# Fitting a helical minibinder to an HxlR family regulator

A surface that mixes aliphatic side chains with carboxylates poses two problems at once: a binder must cover the nonpolar groups while leaving the charges either solvated or paired. The largely helical site considered here, on a DNA-binding HxlR family transcriptional regulator from Actinomycetes, is such a surface.

The target sequence, possibly a single domain of the protein, was: MVVIALSADRMRFRDLRATVDGISSKVLTETLRDLERDGIVTRHVYAEVPPRVEYELTALGRTLHAPIHALGSWAEEHISEVLAARESYDARQCP

The starting minibinder, 71 residues in three helices, was: SEQERAFLGFEFAAEAIRRELERLVEEGLSREEYRKGMNKVYILGLMSFKAQGLDEAADKVRESYQEFLQQ

Every structure and binding outcome below was computed, and none was measured. In each round, a script applied mutations to the parent, meaning the best design up to that point.

## Round 1

The predicted consequence of F12Y and A51F for complex formation was a loss, and the starting design remained the parent. Binder Phe12, in helix 1, had rested on target Trp74, while Ala51, in helix 2, only grazed target Asp9, Met11 and Leu57. A ring at position 51 may have been too bulky, but the variant could not be placed reliably enough to tell.

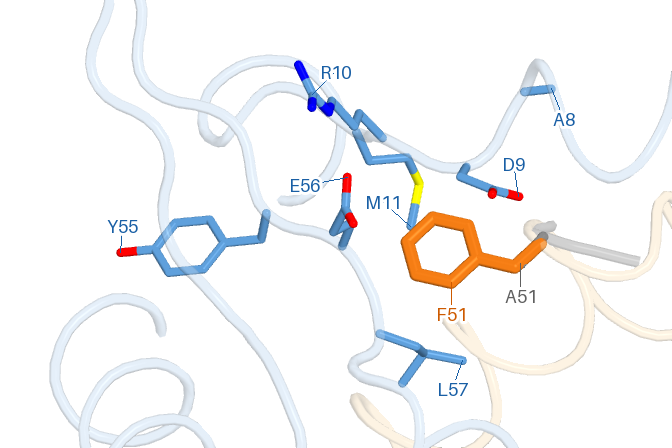
A51F near target Asp9, Met11 and Leu57, with the old side chain gray, the new one orange and target residues blue. Throughout, dashed lines are the polar contacts of just the one model drawn; some don't hold up in repeat predictions, and the text doesn't count them.

## Round 2

R5P, N39E and F49Q were likely a large setback for predicted binding and were discarded. No dependable pose emerged. In the parent, Arg5 formed a salt bridge with target Glu76, Asn39 met target Thr31, and Phe49 covered target Ile68. Proline could have distorted helix 1 as well as removing that bridge, while glutamine offered less nonpolar surface.

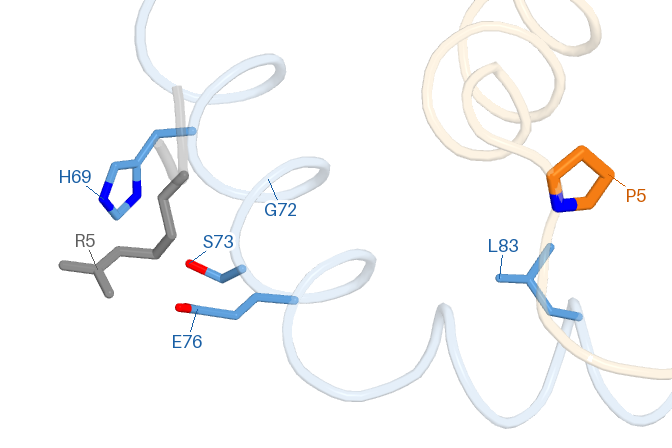
R5P, with the variant laid onto the parent's pose, near target Gly72, Ser73 and Glu76.

## Round 3

Compared with the parent, A13L, E26R and E33S produced roughly equivalent predicted binding and were not kept. Binder Leu13 packed against target Leu71, which alanine had scarcely reached, and binder Met47 gained contact with target Glu56. Neither addition brought a clear net benefit. Binder positions 26 and 33 had no steady target partner before or after.

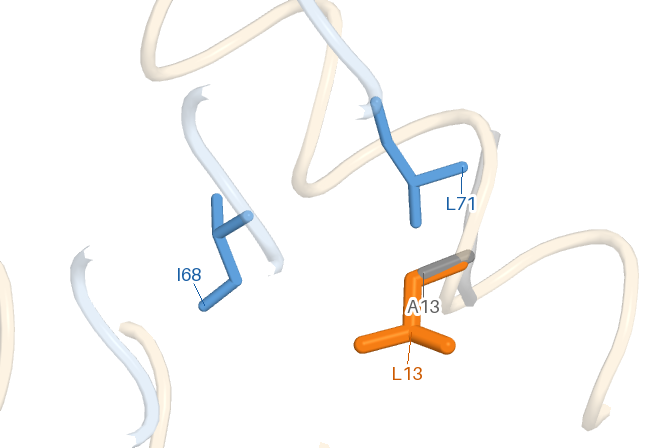
A13L beside target Ile68 and Leu71.

## Round 4

With K36Y and L69M, modelled binding deteriorated relative to the parent, which was retained. Binder Lys36 had brushed target Glu30, and Leu69, in helix 3, had lain against target Ile23. Removing a positive charge near a carboxylate was a plausible cost, although the variant's placement was too uncertain to show it.

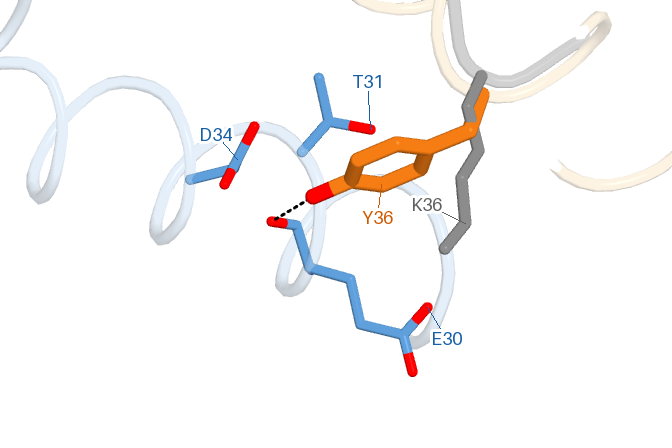
K36Y near target Glu30, Thr31 and Asp34.

## Round 5

For complex formation, N39D and F49L meant a predicted loss, and both were dropped. The complex was not modelled with confidence. Aspartate may have been unwelcome beside target Thr31, on a helix already bearing Glu30 and Asp34, and leucine may have covered target Ile68 less well than the ring had.

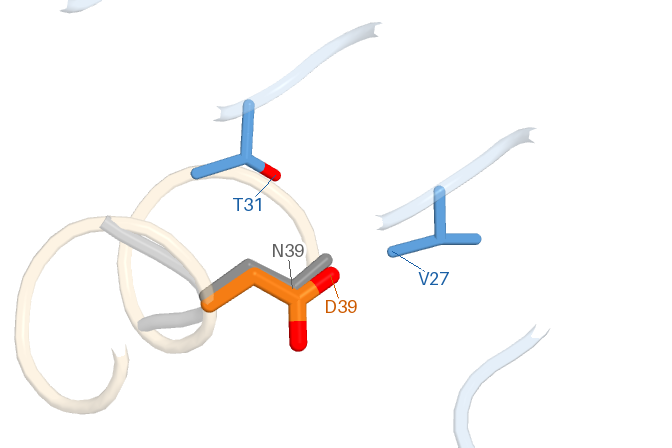
N39D beside target Val27 and Thr31.

## Round 6

L8F, M47L and L69V were predicted to be a severe setback, so the parent stood. Its Met47 had reached target Met11, Val41 and Tyr55, while its Leu8 skimmed target Gly72, Ala75 and Glu76. Branched leucine might have fitted poorly in place of flexible methionine, and valine might have fallen short of target Ile23, but there was no trustworthy pose to check.

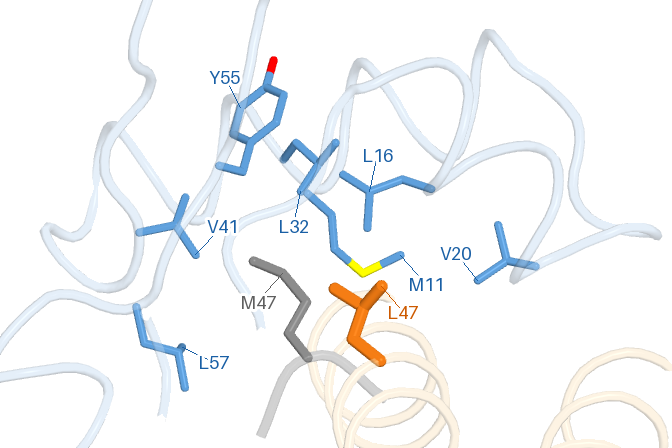
M47L among target Met11, Val41, Tyr55 and Leu57.

## Round 7

K36R and I43M produced tighter predicted binding than the parent, and the variant took its place. Binder Arg36 formed salt bridges with target Glu30 and Asp34, where lysine had only brushed Glu30. Its broad guanidinium group suited carboxylates a helical turn apart.

Binder Met43 kept isoleucine's partners, target Leu28, Thr31 and Leu35. Elsewhere, binder Gln66 gained target Val20 and binder Leu44 lost target Ile40. The new bridges offered the readiest explanation, though neither mutation was tested alone.

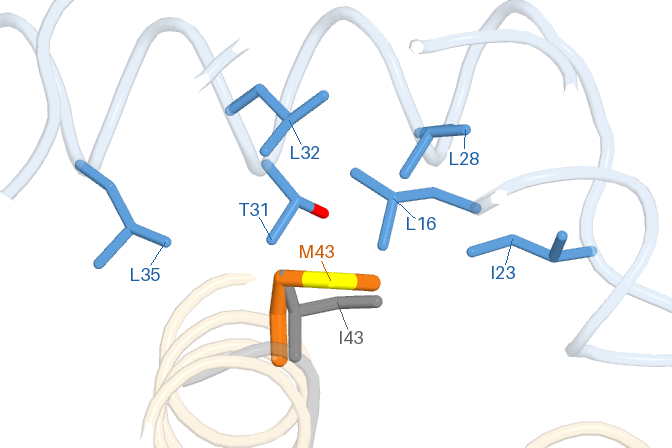
I43M among target Leu28, Thr31, Leu32 and Leu35.

## Round 8

After R36L, Q66L and L69F, computed binding deteriorated sharply relative to the new parent, and the variant, which had no reliable placement, was rejected. Leucine could reproduce neither the salt bridges of binder Arg36 nor the hydrogen bond from binder Gln66 to the backbone of target Asp21. Phenylalanine may also have crowded target Ile23.

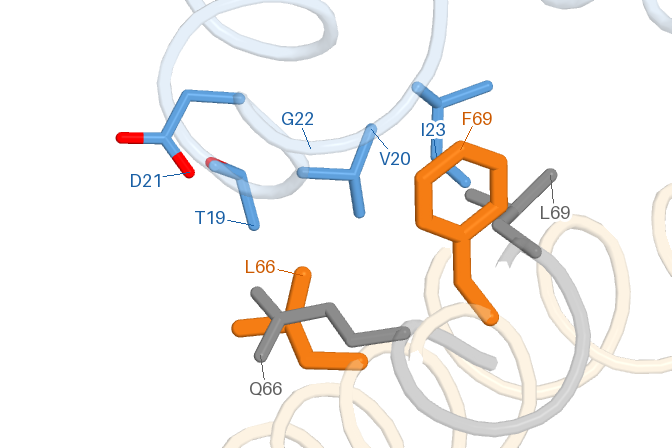
Q66L and L69F along target Val20, Asp21 and Ile23.

## Round 9

The expected effect of K40R, M43T and S48V on complex formation was a loss, and none was carried forward. Binder Arg40 preserved the salt bridge to target Asp38 but exchanged target Leu35 for Thr31. The shorter Thr43 no longer reached target Leu28, and Val48 touched target Leu57 and His65 without serine's hydrogen bond to the latter. Binder Gln52 and Gln66 also lost hydrogen bonds, suggesting a cost spread across the interface.

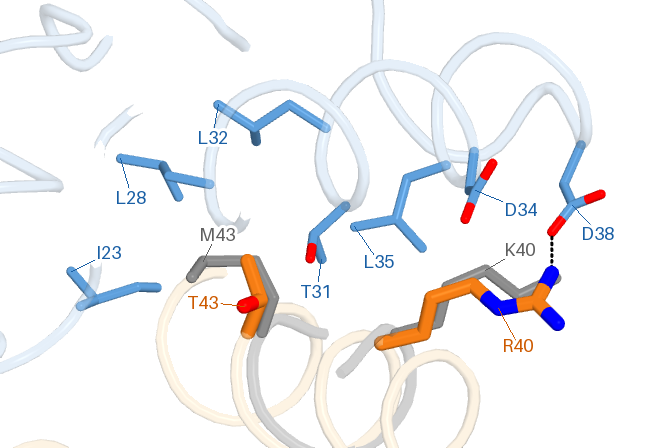
M43T and K40R near target Leu28, Thr31, Leu35 and Asp38.

## Round 10

L8F and Y65I were likely a setback for modelled binding, and the parent was unchanged. Binder Phe8 added target Glu76 to the Ala75 contact that leucine made in this parent. In helix 3, Ile65 kept target Val20 but lost Ile23, suggesting that it could not span the target loop as tyrosine had.

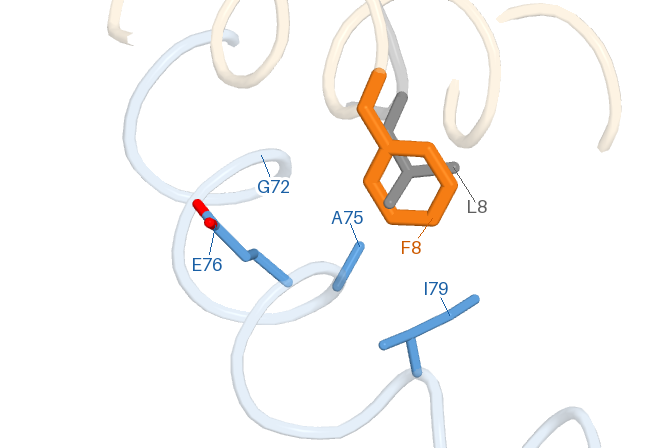
L8F near target Gly72, Ala75 and Glu76.

## Round 11

Set against the parent, A6G, A13L and L44I gave tighter predicted binding, and all were adopted. Binder Ile44 kept target Leu64 and added Leu35 and Ile40, while binder Leu13 again reached target Leu71. Gly6, like the alanine before it, hardly touched target Ile68. Since A13L had brought no net gain in round 3, the fit of isoleucine among aliphatic neighbours was an attractive, though unisolated, explanation.

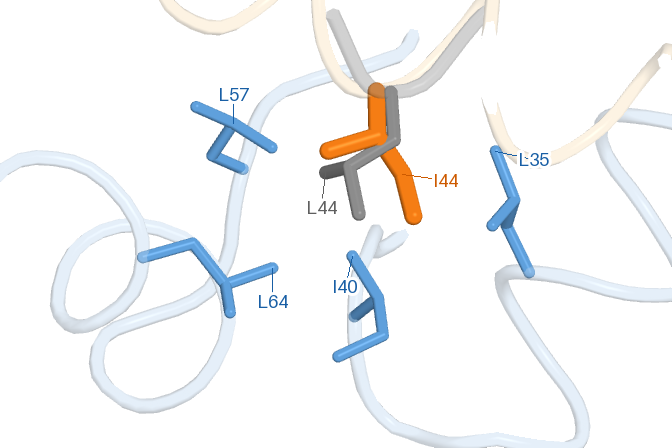
L44I among target Leu35, Ile40, Leu57 and Leu64.

## Round 12

With N39K and L69E, predicted binding fell far below that of the parent, and both were discarded. No convincing arrangement of the complex was found. Glutamate in place of binder Leu69 would have set a charge against nonpolar target Ile23, and lysine may have fitted target Thr31 less well than the compact asparagine.

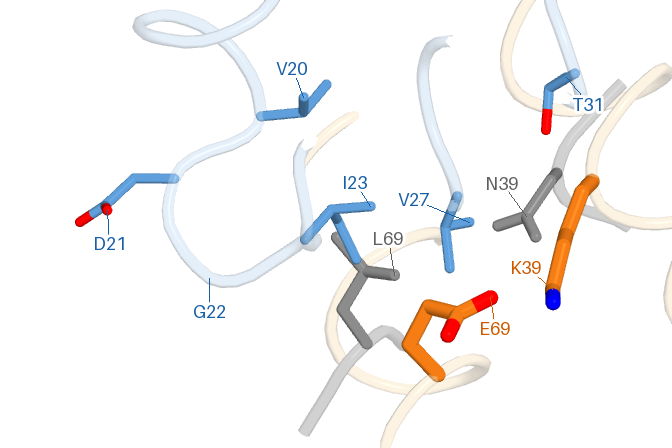
L69E and N39K with target Ile23, Val27 and Thr31.

## Round 13

F10W, F12M and S64L brought a predicted gain in complex formation and defined the next parent. Binder Met12 kept target Ala75 and exchanged Trp74 for Leu71, while binder Leu13 gained target Ile68. Helix 1 may therefore have settled more closely against the target. Binder Trp10 only grazed target Ile68 and binder Leu64 had no steady contact, so the contacts did not explain any contribution from them.

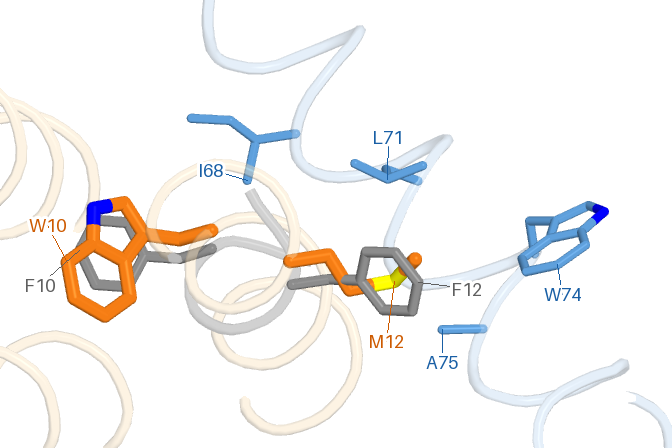
F12M and F10W near target Ile68, Leu71, Trp74 and Ala75.

## Round 14

R5N, L13N and Q66I were computed to be a major setback and were not retained. Binder Asn5 hydrogen-bonded to target Ser73 and Glu76 but lacked arginine's salt bridge. Polar Asn13 gave up the packing against target Ile68 and Leu71, and binder Phe49 also lost Ile68. Ile66 stayed against the target loop without the bond to its Asp21 backbone. Any of these losses could have mattered.

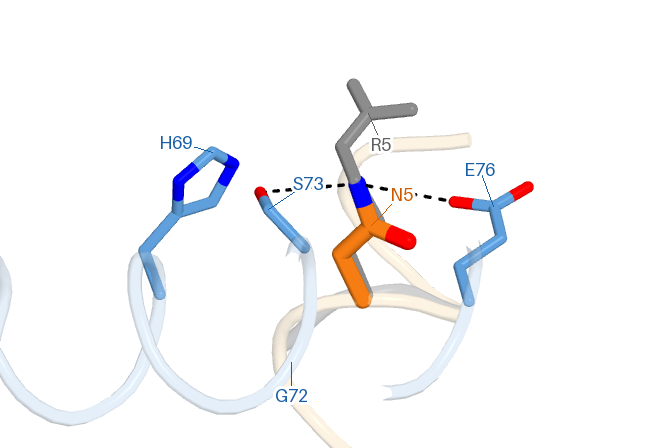
R5N beside target Gly72, Ser73 and Glu76.

## Round 15

G37E, K60R and Q70R produced predicted binding about equivalent to that of the parent, which stayed in place. None of these binder positions engaged the target consistently before or after mutation, which probably explained their tolerance.

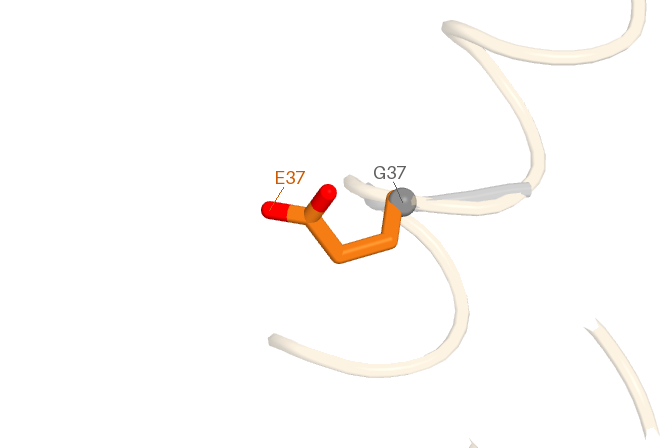
G37E, with no target residue close enough to be drawn.

## Round 16

Under L13E and M43F, modelled binding deteriorated greatly, and the parent was kept. Binder Glu13 made only glancing contact with target Leu71, a poor partner for a carboxylate. Phe43 reached target Ile23 but lost Leu32 and Leu35, both of which methionine touched in this parent, and binder Ile44 lost target Ile40. The rigid ring apparently could not follow methionine's path.

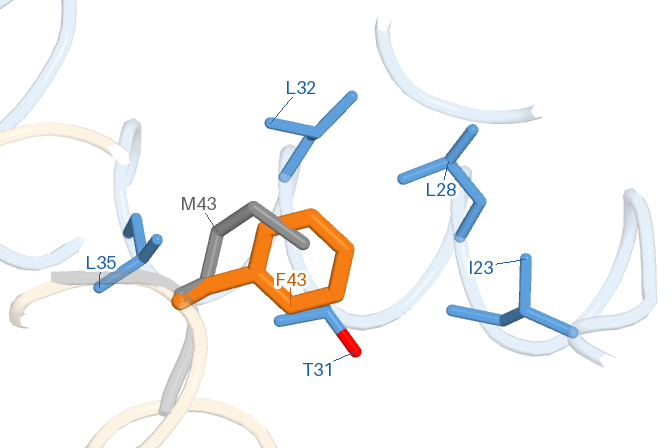
M43F among target Ile23, Leu28, Leu32 and Leu35.

## Round 17

The predicted consequence of R36E, Q52K and R62K was a large loss in complex formation, and they were rejected. Binder Glu36 faced target Glu30 and Asp34 with a like charge, presumably turning attraction into repulsion. Lys52 still touched target His65, but the hydrogen bonds to it from binder positions 48 and 52 disappeared. Binder Lys62 preserved the contact with target Thr19.

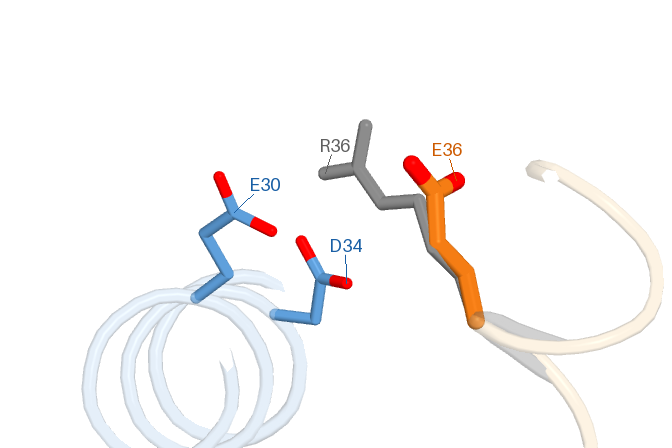
R36E beside target Glu30 and Asp34.

## Round 18

N39F and Y65F were likely a setback for computed binding and were set aside. Binder Phe39 added target Val27 to its Thr31 contact, and Phe65 kept target Val20 and Ile23. The only contact lost lay between binder Ile44 and target Leu64, so local packing did not readily explain the result.

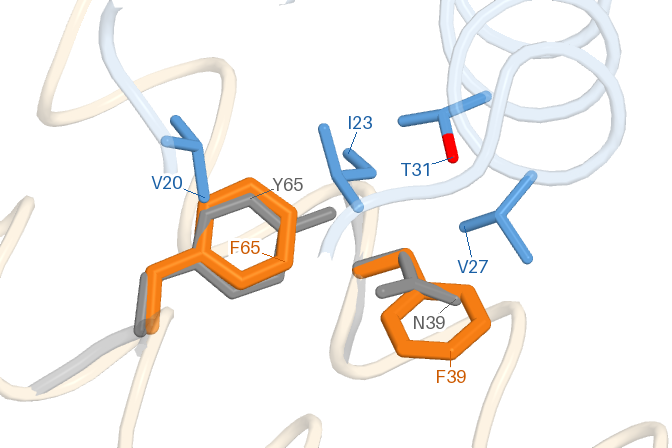
Y65F and N39F with target Val20, Ile23, Val27 and Thr31.

## Round 19

Compared with the parent, L13F and K40R produced looser predicted binding and were dropped. Despite its size, binder Phe13 scarcely met target Leu71, and Arg40 moved the salt bridge from target Asp38 to Asp34. Binder Ile44 and Phe49 lost target Ile40 and Ile68, respectively, suggesting that the larger side chains disturbed the wider fit.

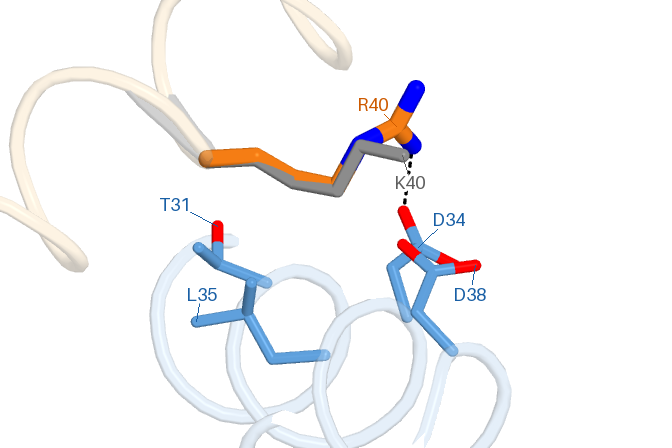
K40R near target Asp34, Leu35 and Asp38.

## What the predictions favored

The best design came from round 13. It carried A6G, F10W, F12M, A13L, K36R, I43M, L44I and S64L, and was predicted to bind far better than the start, with a confidently modelled interface.

Its sequence was: SEQERGFLGWEMLAEAIRRELERLVEEGLSREEYRRGMNKVYMIGLMSFKAQGLDEAADKVRELYQEFLQQ

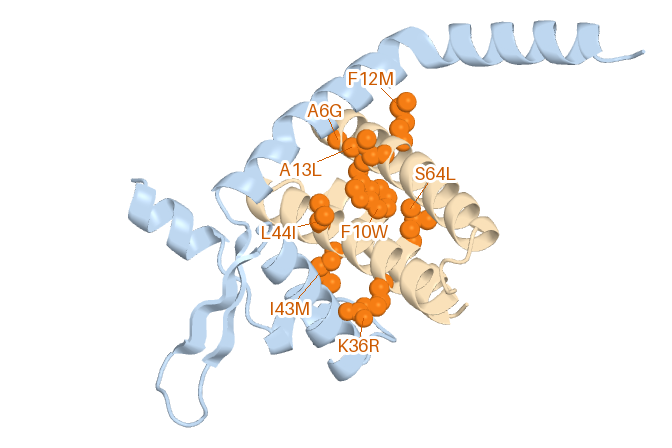
The final complex, with the target pale blue, the binder pale orange and side chains that differ from the start as orange spheres.

Because mutations always came in groups, preferences at individual positions remained inferences. Helix 2 carried the centre of the interface. There the predictions favored flexible Met43 against target Leu28, Leu32 and Leu35, branched Ile44 against target Ile40 and Leu64, Met47 against the target strands bearing Val41 and Tyr55, and aromatic Phe49 on target Ile68. Around this core they favored complementary polar groups: binder Arg36 for target Glu30 and Asp34, Lys40 for target Asp38, compact and neutral Asn39 for target Thr31, and Ser48 and Gln52 as hydrogen-bond partners for target His65.

In binder helix 1, the preferred residues were Arg5, paired with target Glu76, and nonpolar, nonaromatic Met12 and Leu13 around target Leu71. In helix 3, Tyr65 and Leu69 covered target Ile23 while Gln66 bonded to the neighbouring loop backbone.

The predictions disfavored variants that placed acids beside the target's acidic helix, set polar groups against its aliphatic patches, introduced proline into helix 1, or traded salt bridges and hydrogen bonds for nonpolar contact. Extra bulk was no substitute for fit, as every variant with a new aromatic ring at binder position 8, 13, 36, 39, 43, 51 or 69 was predicted to bind less well than its parent.